Designing a minibinder against a Rhododendron protein

The target is a reverse transcriptase zinc-binding domain-containing protein from Rhododendron griersonianum, possibly just one domain of it. The site is a largely helical surface of aromatic and aliphatic side chains mixed with charged ones.

Target sequence: MQLDGICPLCKFVDETHQHLFFKCSFSTVVWQHMATKNMILDMPGSLVEVLDWYCGQVNGKSLNSISLQCSLAATVYGLWRERNCRIFQGKVMGHDKVMRSIVADVRDFLSSRRKMKQSLENQSLCRNWGLSSRIFLPFRFLGSCL

The starting binder has 63 residues and meets the site with two helices: MSKEEKEKKIEELLEEAEEFLDFLSEKDEENEKKNGEDEKEFEIDKNKAIKFLKKQIKEILKQ

Nothing here is measured: every structure and every effect on binding is a model's prediction. Each mutant is compared with the reference, the best design so far. All substitutions are in the binder.

What do F20Y and F52Y together do to the interaction? They are predicted to loosen it. In the reference, F20 on helix 1 lies against target C70, A73, A74, D105, V106 and F109, while F52 on helix 2 meets target H17, F21, L47 and V76. The mutant cannot be placed reliably, so neither added hydroxyl can be singled out.

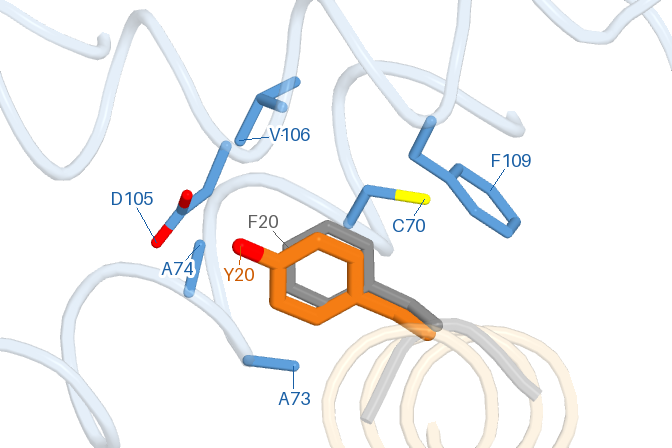
F20Y near target C70, A73, D105 and F109, with the old side chain gray, the new one orange and target residues blue. These views use one predicted model apiece and draw its polar contacts as dashes; the description keeps to bonds found in a majority of the models.

Were the binder to carry F20W, how would it fare? Likely worse than the reference. Again no dependable bound structure emerges. Tryptophan may be too bulky for the space phenylalanine fills beside target A73 and V106.

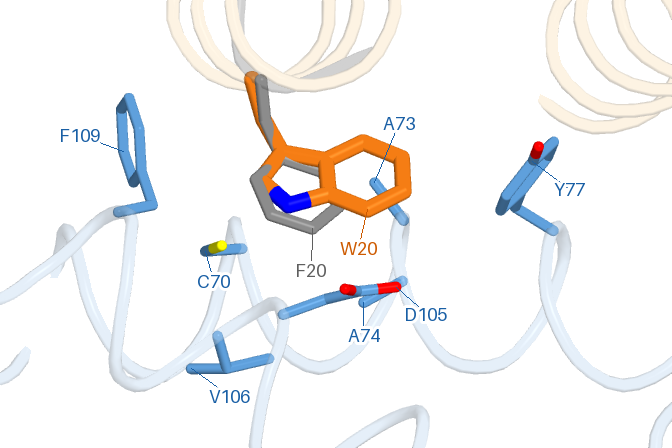
F20W with target A73, Y77, V106 and F109.

Is F20Y with K48F positive, negative or null for affinity? Strongly positive, most likely, and this mutant becomes the reference. Y20 keeps the phenylalanine's partners. On helix 2, K48 touches only target W80, whereas F48 also reaches H17 and F21, plausibly completing an aromatic cluster. Binder L13 and E15 gain backbone hydrogen bonds to target Y54 and Q69, respectively. The new contacts point toward F48, but credit belongs to the pair.

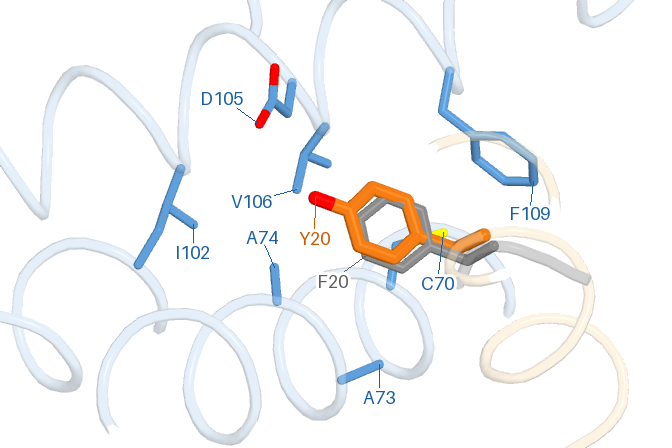
F20Y with target C70, A73, I102, D105 and F109.

What do L13F and F52Y do to the interaction? They are predicted to loosen it greatly. On helix 1, L13 rests against target Y54 and C55; F13 reaches L51, Q69 and L72 but gives up C55 and the hydrogen bond to Y54. Y52 trades target F22 and V76 for H17 and L47. Binder residues 15 to 17 also lose their backbone hydrogen bonds to target Q69.

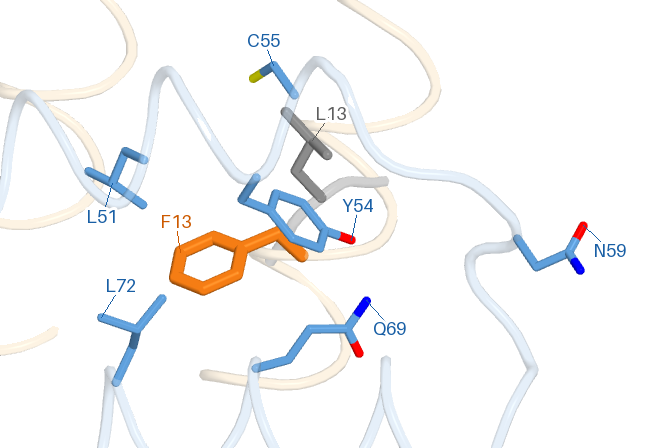
L13F with target L51, Y54, C55, Q69 and L72.

How would a binder carrying Q56F fare? Likely worse than the reference. Q56, on helix 2, lies against target F22 and L51, and the ring keeps F22 while exchanging L51 for L47. Hydrophobic neighbors evidently do not guarantee that an aromatic will suit the position.

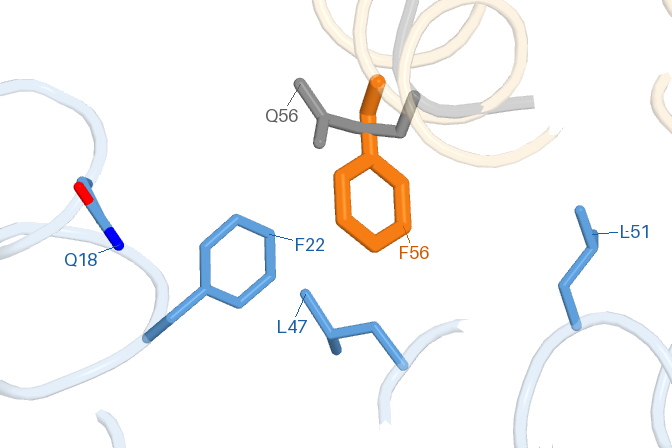
Q56F with target Q18, F22, L47 and L51.

How do Y20M and F48Q rate for affinity? Strongly negative, most likely. M20 keeps most of the tyrosine's partners but loses target A74. Q48 leaves target H17, F21 and W80 and only grazes the target's M1. A new salt bridge from binder D28 to target R81 does not compensate. Losing the aromatic cluster is a plausible cause, though the substitutions are not separated.

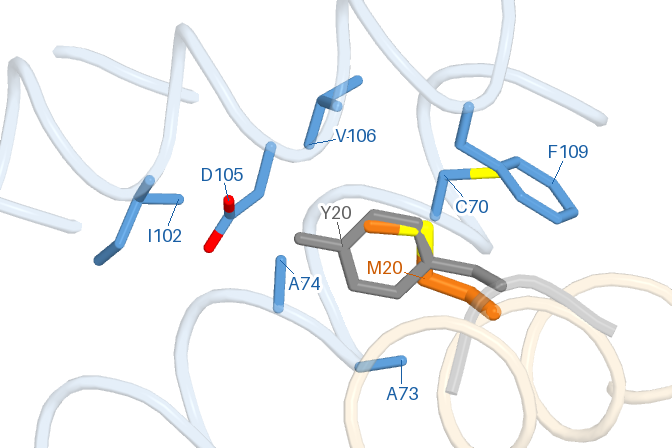
Y20M with target C70, A73, A74, V106 and F109.

What does L13F alone do to the interaction? It is predicted to loosen it sharply. The ring again reaches target L51, Q69 and L72, while backbone hydrogen bonds from binder 13 to target Y54, and from E15 and A17 to target Q69, disappear. The larger side chain may shift helix 1 out of its preferred seat.

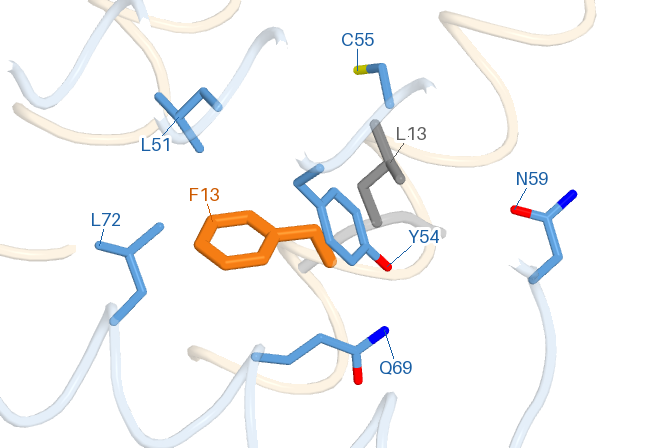
L13F with target L51, Y54, C55, Q69 and L72.

Were the binder to carry only F52Y, how would it fare? Likely far worse than the reference. Y52 keeps target F21 and F22 but swaps V76 for H17, and binder E15 loses its hydrogen bond to target Q69. The hydroxyl probably pays a price for entering a greasy patch without a bonding partner.

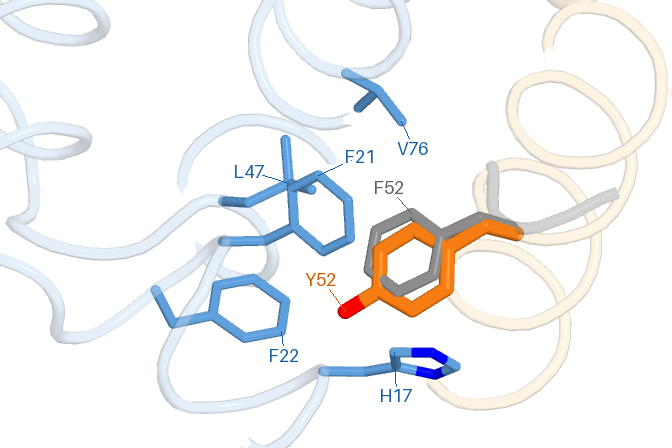
F52Y with target H17, F21, F22 and V76.

Is E37L positive, negative or null for affinity? Null, most likely. Position 37 sits in the binder's loop, where neither glutamate nor leucine makes lasting contact with the target.

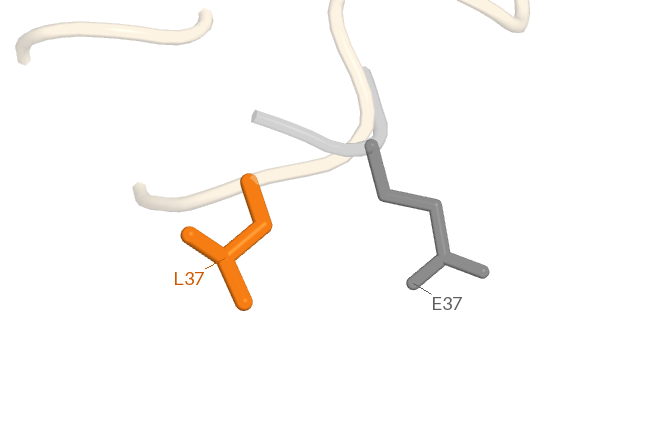
E37L, with no target residue near enough to draw.

What does L13H do to the interaction? It is predicted to loosen it greatly. Histidine retains target C55 but loses both the contact and the backbone hydrogen bond with Y54. Since a polar ring and a nonpolar one both fare poorly, leucine's branched shape seems to matter.

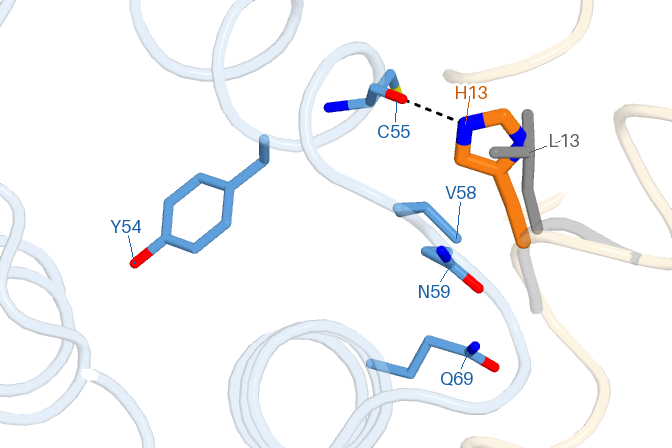
L13H with target Y54, C55, V58 and Q69.

How would the binder fare with Q56Y? Likely worse than the reference. Tyrosine keeps the glutamine's partners, target F22 and L51, and adds V48. The contacts do not explain the decline, though it echoes Q56F.

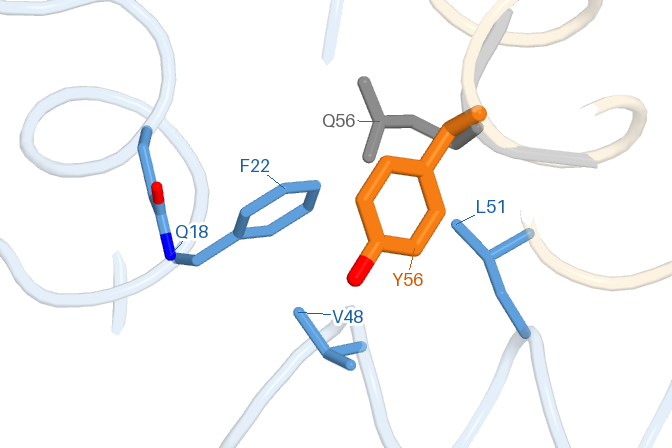
Q56Y with target Q18, F22, V48 and L51.

How does E12L rate for affinity? Strongly negative, most likely. E12, on helix 1, only brushes target N59 and Q69, whereas leucine settles against G60. Binder K9 gains hydrogen bonds to the target backbone, but L13 loses C55 and its bond to Y54, and E15 loses its bond to Q69. A peripheral substitution can apparently unsettle its neighbors.

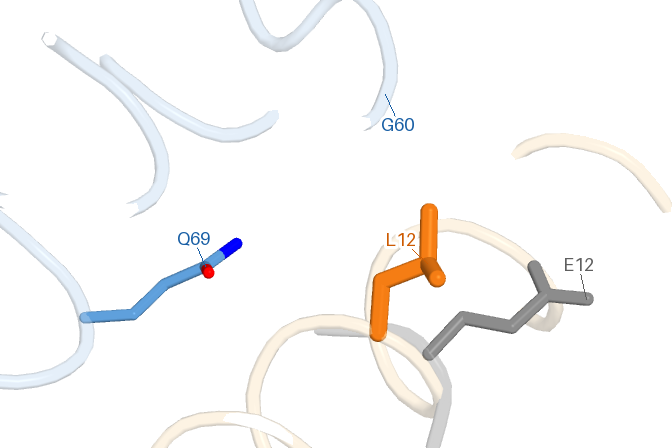
L12 replacing E12, the E12L substitution, with target G60 and Q69.

What does L24V do to the interaction? It is predicted to tighten it, and this mutant becomes the reference. Valine, on helix 1, touches the same target residues as leucine, Y77 and D105. Binder D28 now lies near the like-charged D105, ordinarily a drawback. The smaller side chain may permit a closer fit, but the contacts leave the gain unexplained.

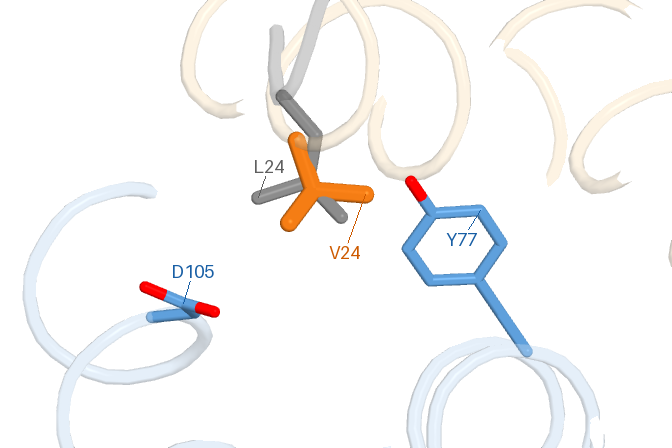
L24V with target Y77 and D105.

Were the binder to carry D28Q and E37L, how would it fare? Likely on par with the reference. Q28, on helix 1, preserves the aspartate's hydrogen bond to target Y77, leans against that ring and removes the like-charge pairing with D105. L37 stays clear of the target. The repulsion therefore seems to cost little, and neither substitution is kept.

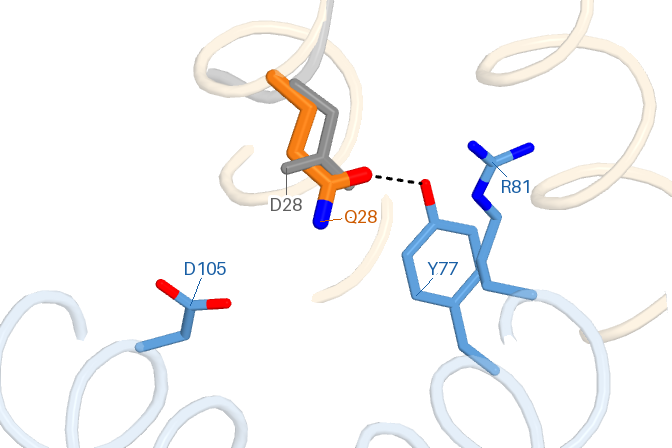
D28Q with target Y77, R81 and D105.

Is L13F positive, negative or null for affinity with V24 in place? Negative, most likely. F13 again reaches target L51, Q69 and L72 at the expense of C55 and the bond to Y54, and binder residues 15 to 17 lose their backbone bonds to Q69. The same apparent shift recurs in this background.

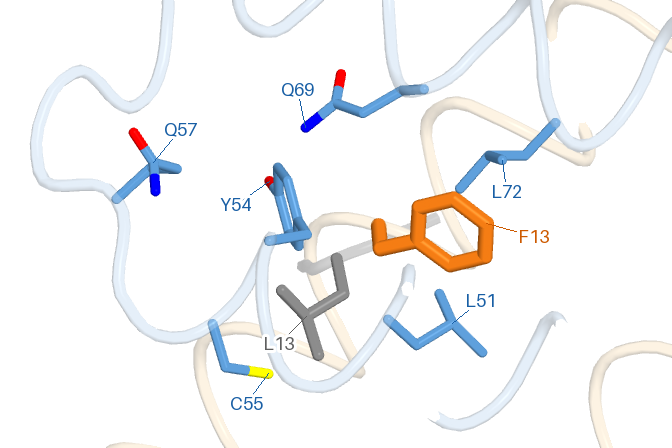
L13F with target L51, Y54, C55, Q69 and L72.

What does F23Y do to the interaction? Nothing notable; it is predicted to hold. On helix 1, tyrosine keeps target F109 but lets go of D108, and binder L53 loses target V76. This position may leave the hydroxyl access to water. The reference keeps F23.

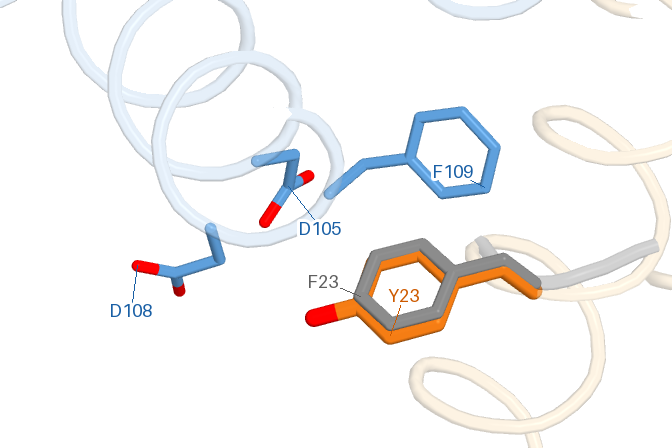
F23Y with target D105, D108 and F109.

The best design carries F20Y, L24V and K48F, and is predicted to bind far better than the start, with a confidently modelled interface: MSKEEKEKKIEELLEEAEEYLDFVSEKDEENEKKNGEDEKEFEIDKNFAIKFLKKQIKEILKQ

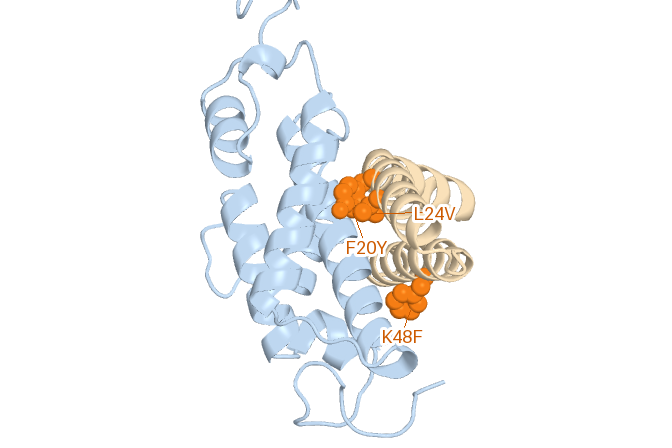
The final complex, with the target pale blue, the binder pale orange and side chains that differ from the start as orange spheres.

For this target, the predictions favor binder F48 and F52 against the aromatic patch around target F21, together with Y20 over target A73, V106 and F109. F48 and Y20 are supported as a pair. Helix 1 does best with leucine at 13, valine at 24 and its backbone hydrogen bonds to target Y54 and Q69 intact. Modelled salt bridges from binder E16 to target R113, and from K27 to D105 and D108, accompany this core but are untested by substitution.

The predictions argue against rings at binder positions 13 and 56, tryptophan at 20, tyrosine at 52, leucine at 12, and replacing Y20 and F48 together with nonaromatic residues. Positions 23, 28 and 37 tolerate the substitutions tried. Here, preserving the seating of the helices appears to matter more than adding hydrophobic contact.